# Nanobody swaps against elongation factor 1-beta

The target is elongation factor 1-beta from the TACK group.

Target sequence: MSKVLIRIRILPTETSVDLKELASRISTALKGIADVIRTVEEPIAFGLSALIVDLVMDEREGGTYDIEQTLSSVDGIGELDIVRVSLLSGA

Starting nanobody, numbered sequentially along the chain: QVQLQESGGGLVQTGGSLRLSCKASGRTSSIFAMAWSRQAPGKQREFVASIILKYSVTYYSGSVKGRFTVSRDNAKETVYLQMNDLKPEDSAVYYCAASTTGIETYSPSNYDYWGRGTQVTVSS

Predicted structure:
Amino acid sequence: MSKVLIRIRILPTETSVDLKELASRISTALKGIADVIRTVEEPIAFGLSALIVDLVMDEREGGTYDIEQTLSSVDGIGELDIVRVSLLSGA
Amino acid sequence: QVQLQESGGGLVQTGGSLRLSCKASGRTSSIFAMAWSRQAPGKQREFVASIILKYSVTYYSGSVKGRFTVSRDNAKETVYLQMNDLKPEDSAVYYCAASTTGIETYSPSNYDYWGRGTQVTVSS
């Protein structure tokens, strides 16, 4: 079964959202679906950062949609964009 | 505990190449990621490259992307940094680091174990 690396970009609902806690909630929500391997806070403006999340999951139809649906219930996510999907060659 | 030992540093001319090695020993099964950082005199330590061992996913700083390649030898618990097209700005002590936290970040504080470093000097 091939694996894919998916990069998502998350804007929090407001500047007061603790991005370390948000990353933890995202990792917990995706347990069993995808393995979160990298989280990075990227400054956008005064007091506001995006959260960049890289995750790995099995390649399957509807995979990115499942990610979006699962994360739709996570408090603190204002916007979510799938930035990149790449096929991993090994494993 | 994990111990890390770098090797392969030295003096090279601009445009040249070097290959650094980092051998891990001890409780290596707990290692999630290995990374290279560097520090020039009077400068802050900066991230160079990393590899997530489980998936062989690699990350690079913008200053080295396209010139440096990180790779691993699964059989020997060794990670390499192939450095091509070297520039004087690449001169630094290069450190190997390892993380057991399960998630890669940009921060050196995410790395639990550090090697002693190996000097790379790129002459004009």

Every structure and binding outcome described here is computed, not measured.

## Design 1: T105I

With T105I in CDR3, predicted binding is essentially unchanged. The binder's Thr105 only grazes target Thr39, whereas Ile105 rests against target Arg38. Its loop neighbours Ile103 and Glu104 give up their own contact with that arginine but gain others, including a salt bridge from Glu104 to target Lys20. Gains and losses appear to cancel, and the starting nanobody remains the current lead.

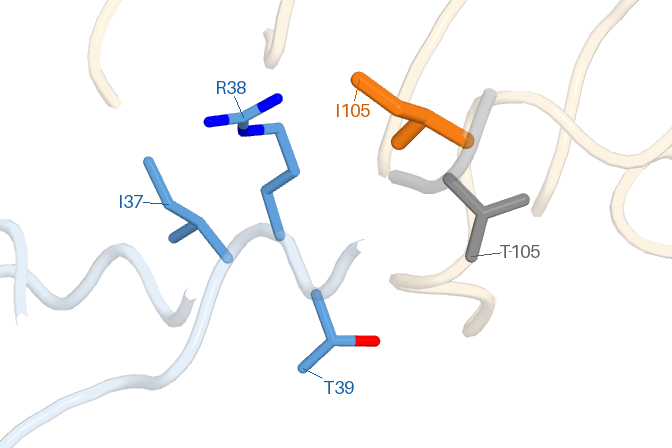
T105I, with the old side chain in gray, the new one in orange and target Ile37, Arg38 and Thr39 in blue. Dashes in these pictures mark polar contacts in a single prediction; some don't hold up in repeat predictions, and the text doesn't count them.

## Design 2: Y55I, E104Q

Together, Y55I and E104Q are predicted to weaken binding sharply. In the current lead, CDR2's Tyr55 hydrogen-bonds to target Asp35 and covers target Ile37 and Val56, while Glu104 pairs its backbone with target Ile37 and Thr39. Isoleucine lacks tyrosine's ring and hydroxyl, which may matter, but the variant cannot be placed reliably, so its contacts are unknown.

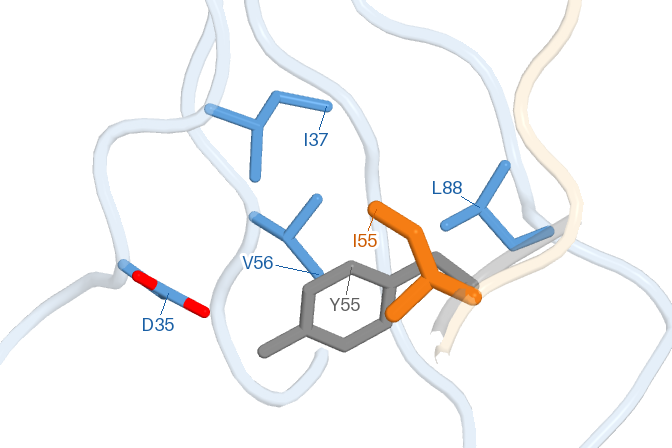
Y55I laid onto the earlier pose, beside target Asp35, Ile37, Val56 and Leu88.

## Design 3: Y55V, E104Q

Pairing Y55V with E104Q also leaves predicted binding greatly reduced. No dependable binding mode emerges. Valine is smaller still than isoleucine and cannot reproduce the tyrosine's hydrogen bond to target Asp35. Since E104Q accompanies both substitutions, the loss cannot be assigned to position 55 alone.

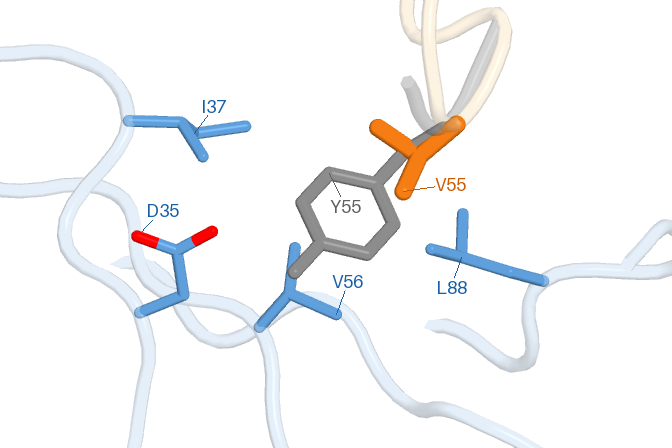
Y55V superimposed on the earlier pose, with target Asp35, Ile37, Val56 and Leu88.

## Design 4: F32Y, E104Q

With F32Y and E104Q, the modelled interface deteriorates. In CDR1, Tyr32 lies against target Ile37 as phenylalanine does. Gln104, however, only skims target Thr39, without the glutamate's backbone pairing or its contact with target Arg38. This suggests a loosened CDR3, although the added hydroxyl at position 32 may also carry a cost.

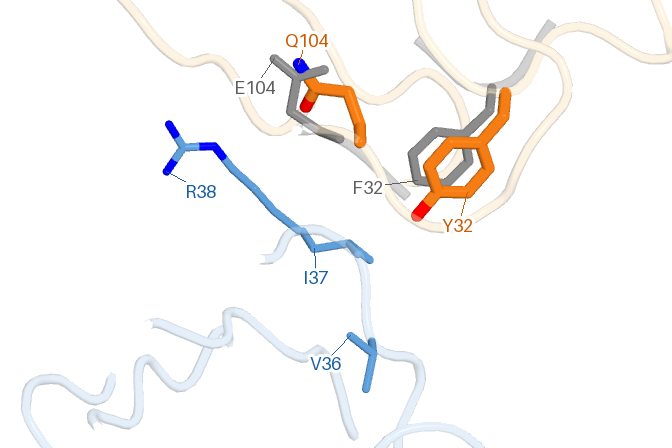
E104Q and F32Y near target Val36, Ile37 and Arg38.

## Design 5: T100P, Y106D

The swaps T100P and Y106D are predicted to boost binding. The binder's Tyr106 hydrogen-bonds to target Arg38; aspartate offers that positive side chain a salt bridge instead and still touches target Val40. Position 100 has no lasting target contact before or after, though proline may restrain the loop.

Nearby, binder Gly102 and Glu104 gain backbone hydrogen bonds to target Thr39, while Ile103 leaves target Arg38 and Thr39 and Glu104 lets go of target Ile37. Either swap could drive this rearrangement. Both carry forward in what is now the current lead.

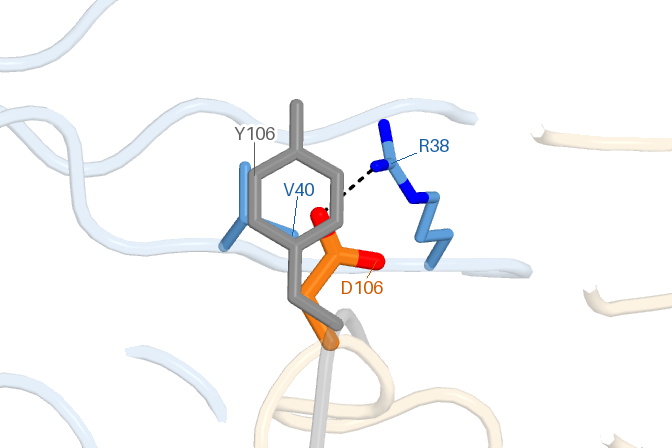
Y106D with target Arg38 and Val40.

## Design 6: F32Y, G102L, I103V, N110Q

Combining F32Y, G102L, I103V and N110Q is predicted to diminish binding severely. Leu102 lies along target Val36 to Arg38 but lacks glycine's backbone bond to target Thr39. Val103 loses isoleucine's hold on Ala23 and Ser24 in the target helix, Gln110 drops asparagine's hydrogen bond to target Lys20, and Tyr32 hardly reaches target Ile37. CDR3 seems unseated, though no single swap can be blamed.

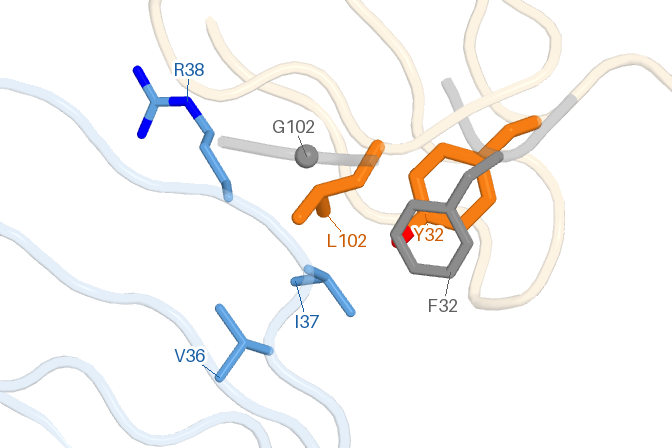
G102L and F32Y alongside target Val36, Ile37 and Arg38.

## Design 7: Y55D, Y59W, I103N, E104T

After Y55D, Y59W, I103N and E104T, predicted binding is much reduced. The variant has no trustworthy placement, so only the old contacts offer clues. Asp55 would bring a negative charge near target Asp35, and Asn103 would put a polar group where isoleucine meets the target helix. Tryptophan may also fit poorly where Tyr59 touches target Arg38 and hydrogen-bonds to target Asp54.

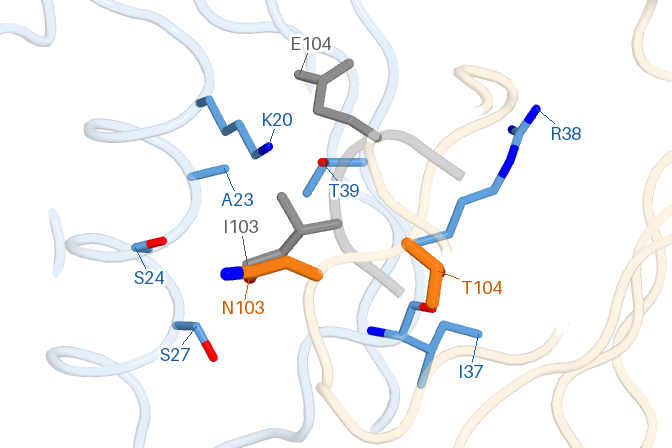
E104T and I103N laid onto the earlier pose, near target Lys20, Ala23, Ser24 and Thr39.

## Design 8: F32L, E104K

F32L with E104K is predicted to weaken binding. Leu32 loses the phenylalanine's contact with target Ile37, and Lys104 merely brushes target Arg38 and Thr39. The nanobody shifts, breaking the hydrogen bonds from its Gly102 to target Thr39 and its Asn110 to target Lys20. In the current lead, Glu104 sits close to the like-charged target Glu41, yet reversing its charge brings no net benefit in this pairing.

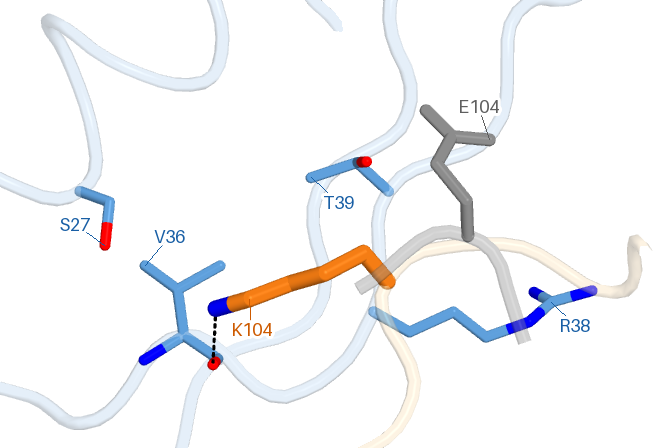
E104K, with the old binder laid onto the new pose, near target Ser27, Val36, Arg38 and Thr39.

## Design 9: V57A, Y59V, I103V, D106K

Under V57A, Y59V, I103V and D106K, the modelled interface deteriorates drastically. The complex is too uncertain to reveal new contacts. The first three swaps shrink side chains that meet target Ile37, Asp54 and the helix, respectively. Lys106 replaces the salt-bridge partner of target Arg38 with a positive charge, so lost packing and repulsion are both plausible causes.

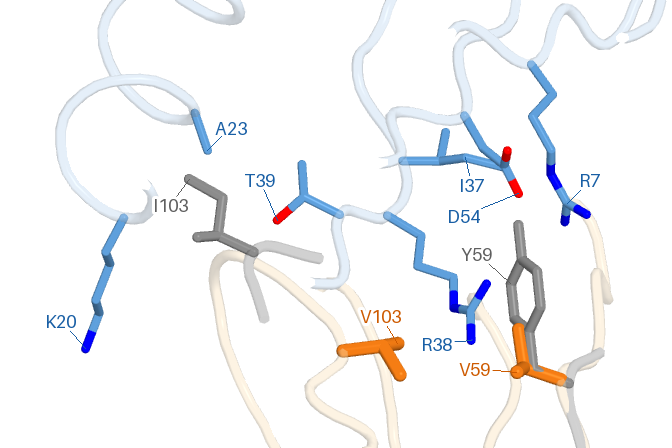
Y59V and I103V overlaid on the earlier pose, with target residues including Ala23, Arg38 and Asp54.

## Design 10: D106F

On its own, D106F is predicted to diminish binding. Phenylalanine touches target Arg38 and Val40 but cannot form aspartate's salt bridge, and binder Gly102 and Glu104 lose backbone hydrogen bonding to target Thr39. This undoes several gains of design 5 with Pro100 still present, suggesting that an acid suits position 106 better than an aromatic ring.

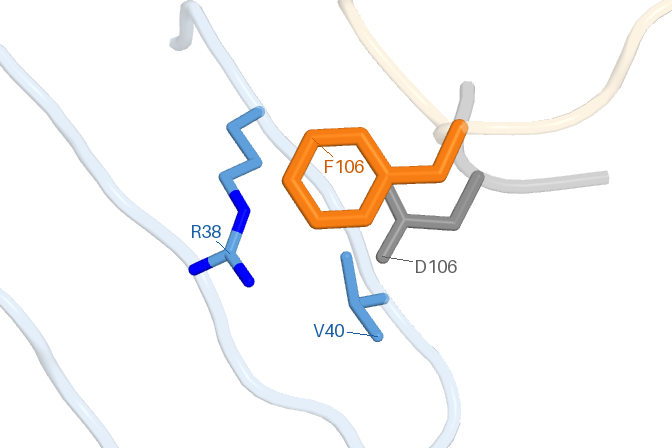
D106F beside target Arg38 and Val40.

## Design 11: E104G

The single swap E104G is predicted to strengthen binding. Glycine gives up glutamate's contacts with target Lys20, Val40 and Glu41 but preserves the backbone hydrogen bonds to target Thr39. The backbone therefore seems to be what matters here. Removing the side chain may relieve repulsion from target Glu41 or let the loop bend more comfortably. The gain comes even though binder Asp106 loses its salt bridge to target Arg38. This design becomes the current lead.

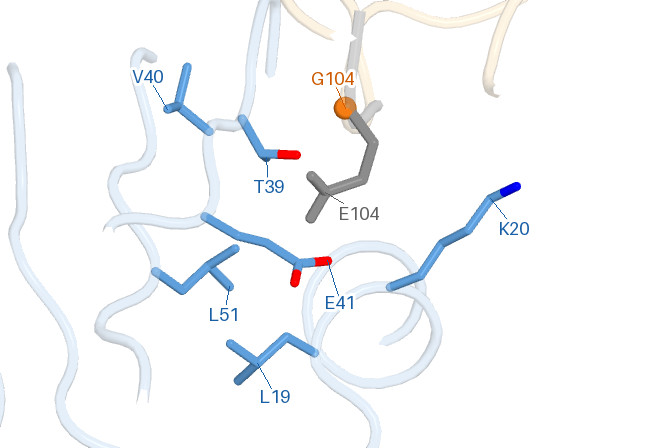
E104G among target Lys20, Thr39, Val40 and Glu41.

## Design 12: I52L, Y55W, G102A, D106H

With I52L, Y55W, G102A and D106H, predicted binding is heavily reduced. No credible arrangement is found, leaving the cause open. The swaps reshape binder Ile52 and Tyr55 where they meet target Ile37, add a methyl group where Gly102 pairs with target Thr39, and remove the acid beside target Val40.

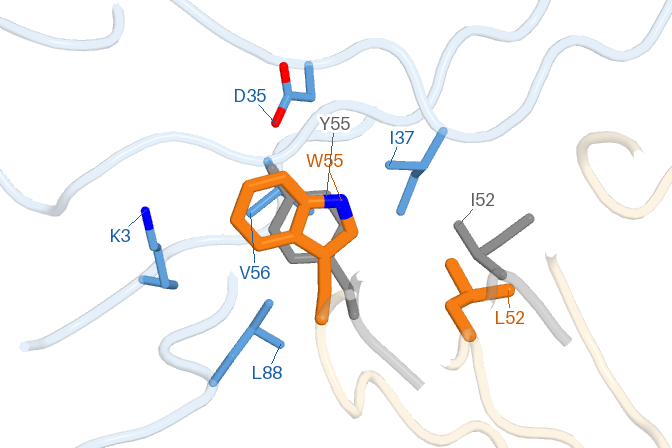
Y55W and I52L with target Asp35, Ile37, Val56 and Leu88.

## Design 13: G102S

When G102S is introduced, the modelled interface deteriorates. Serine keeps the backbone bond to target Thr39, adds a hydrogen bond to the backbone of target Val36 and touches target Ile37. Further along the loop, however, Asn110 loses its bond to target Lys20. The local contacts do not explain the decline; perhaps even a small side chain disturbs a loop shape that glycine allows.

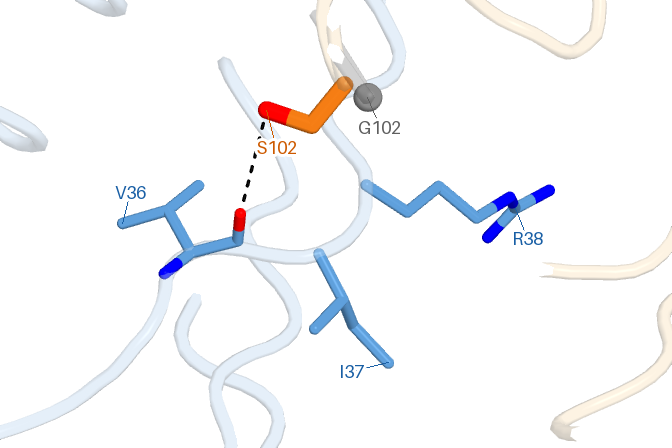
G102S next to target Val36, Ile37 and Arg38.

## Design 14: S99F, I103L, G104D, P108V

The set S99F, I103L, G104D and P108V is predicted to weaken binding greatly. Leu103 no longer reaches target Ala23 and Ser24, Asp104 lacks glycine's bonds to target Thr39, and binder Asn110 releases target Lys20. Positions 99 and 108 make no persistent target contact in either form, but could alter the loop's shape. Much of CDR3 appears to disengage.

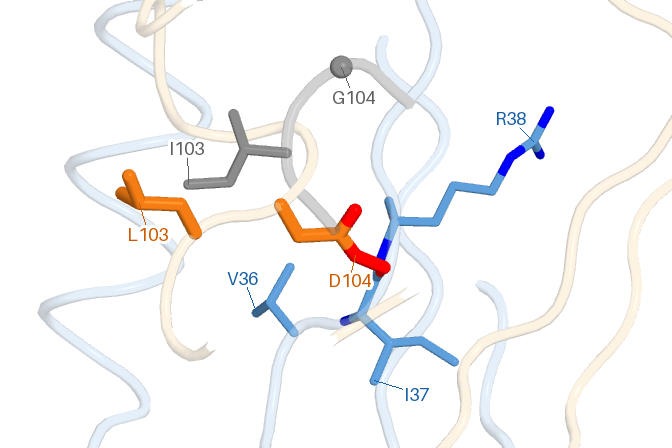
G104D and I103L, with the old binder laid onto the new pose, near target Val36, Ile37 and Arg38.

## Design 15: F32D, Y55R, Y59F, N110D

Applying F32D, Y55R, Y59F and N110D leaves predicted binding steeply reduced. The nanobody's position is unresolved. Charges replace the rings of Phe32 and Tyr55 around hydrophobic target Ile37, and Phe59 lacks the hydroxyl for bonding to target Asp54. These losses probably outweigh any attraction of Arg55 to target Asp35 or of Asp110 to target Lys20.

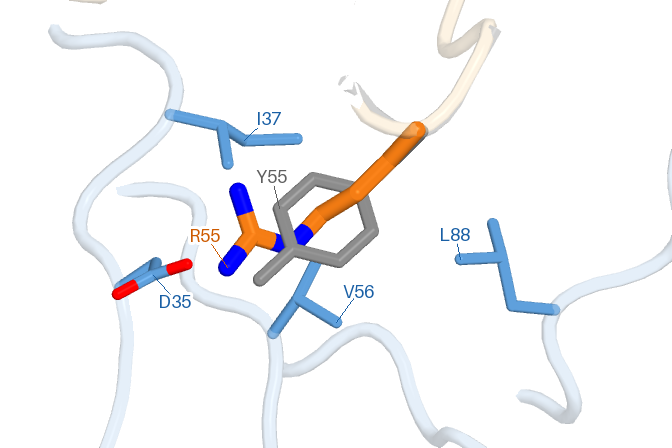
Y55R placed on the earlier pose, beside target Asp35, Ile37, Val56 and Leu88.

## Design 16: F32V

F32V alone is predicted to diminish binding sharply. Valine fails to maintain phenylalanine's contact with target Ile37, and binder Ile103 slips off target Ser24. As an isolated swap, this shows how much the prediction depends on position 32. Hydrophobicity alone seems insufficient: the ring's reach and shape probably matter, and may also support CDR3.

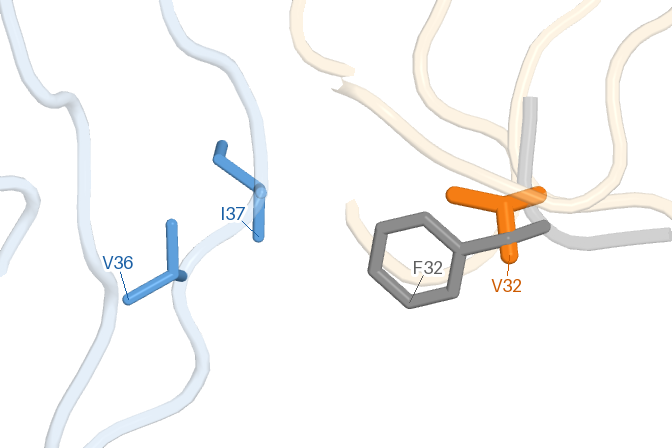
F32V near target Val36 and Ile37.

## Design 17: G104S, D106F

With G104S and D106F, the modelled interface deteriorates badly. Ser104 retains only a glancing contact with target Thr39 in place of glycine's hydrogen bonds, and Phe106 leans on target Arg38, whereas aspartate meets target Val40. Binder Gly102 also loses its backbone pairing, and Ile103 leaves the target helix. The drop exceeds that of D106F in design 10, hinting that serine adds a penalty, although the parent designs differ.

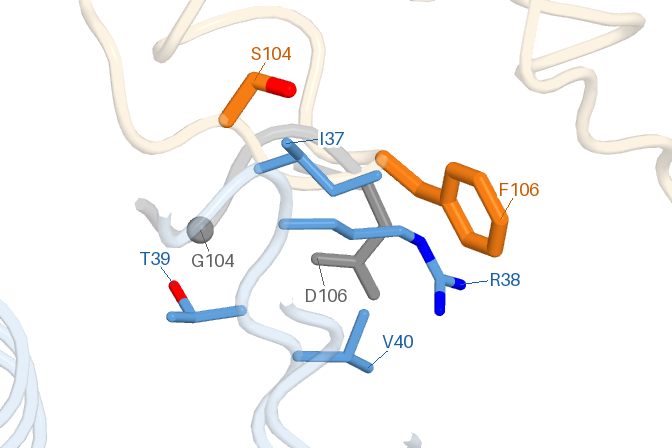
D106F and G104S along target Ile37, Arg38, Thr39 and Val40.

## Design 18: G102W

After G102W, predicted binding is reduced. Tryptophan spreads across target Ala23, Ser27, Val36, Ile37 and Thr39, but glycine's backbone bond is gone. Binder Ile103 loses the target helix, and Gly104 loses some of its bonding to target Thr39. The large ring seems to win its contacts by displacing more useful ones.

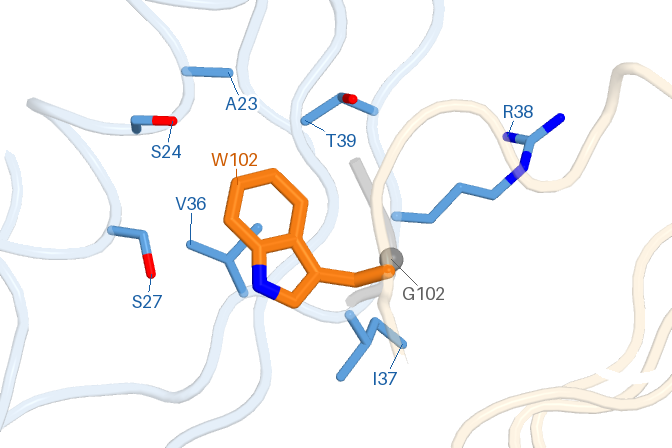
G102W with target Ala23, Ser24, Ser27 and Val36 through Thr39.

## Design 19: A33V, T105I, D106E, S107D

With A33V, T105I, D106E and S107D, the modelled interface improves. Where threonine makes only faint contact, Ile105 settles against target Arg38 and pairs its backbone with target Thr39. Glu106 stays on target Val40 and restores the salt bridge to Arg38, plausibly through its longer reach. Val33 just grazes target Ile37, position 107 still has no regular target contact, and binder Asn110 now also nestles against target Lys20.

T105I is neutral in design 1, so any benefit from it may depend on the altered loop. No swap is isolated here, and all four carry forward.

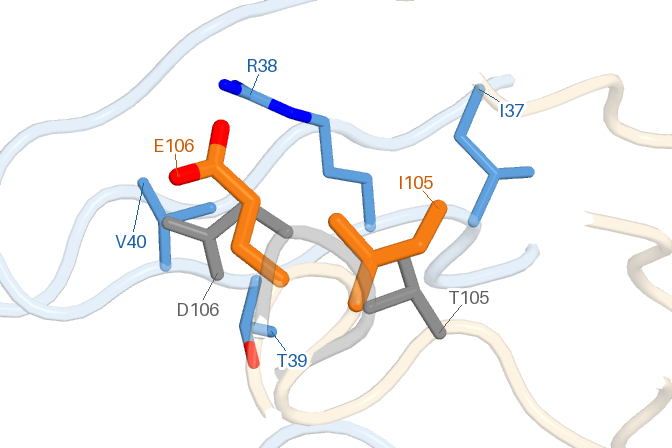
T105I and D106E beside target Ile37, Arg38, Thr39 and Val40.

## The resulting nanobody

Design 19 is the best overall, carrying A33V, T100P, E104G, T105I, Y106E and S107D relative to the start. Its predicted binding is greatly improved, and its interface is modelled with confidence.

Final sequence: QVQLQESGGGLVQTGGSLRLSCKASGRTSSIFVMAWSRQAPGKQREFVASIILKYSVTYYSGSVKGRFTVSRDNAKETVYLQMNDLKPEDSAVYYCAASPTGIGIEDPSNYDYWGRGTQVTVSS

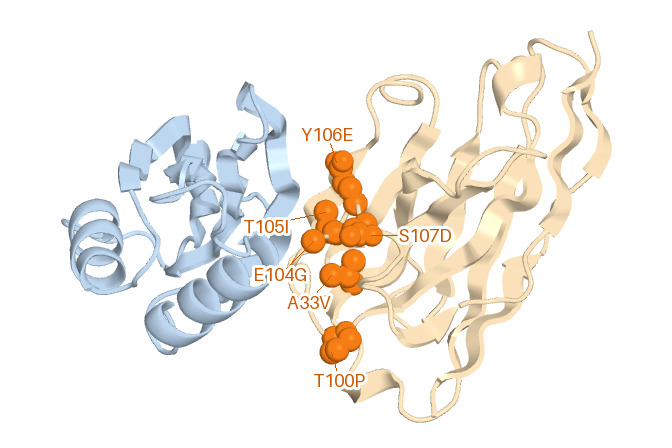
The whole final complex, with the target in pale blue, the binder in pale orange and side chains that differ from the start as orange spheres.

## What this target wants from a binder

The predictions favor a hydrophobic cluster around target Ile37, supplied by binder Phe32, Ile52, Tyr55 and Val57. Polar contacts border it: binder Lys54 and Tyr55 engage target Asp35, and Tyr59 bonds to target Asp54. The case for phenylalanine at position 32 is the most direct, since the CDR2 swaps occur only in combinations.

In CDR3, they favor backbone pairing with the target strand at Thr39, with glycine at binder positions 102 and 104. Around that pairing, Ile103 meets the target helix, Ile105 lies against target Arg38, and Asn110 bonds to target Lys20. Position 106 does best with an acidic side chain near target Arg38.

The models argue against shrinking Phe32, adding side chains at 102 or 104, and placing an aromatic ring at 106. Combinations that replace the CDR2 tyrosines also fare poorly. Extra side-chain contact does not improve predicted binding here when it disturbs the way CDR3 sits on the target.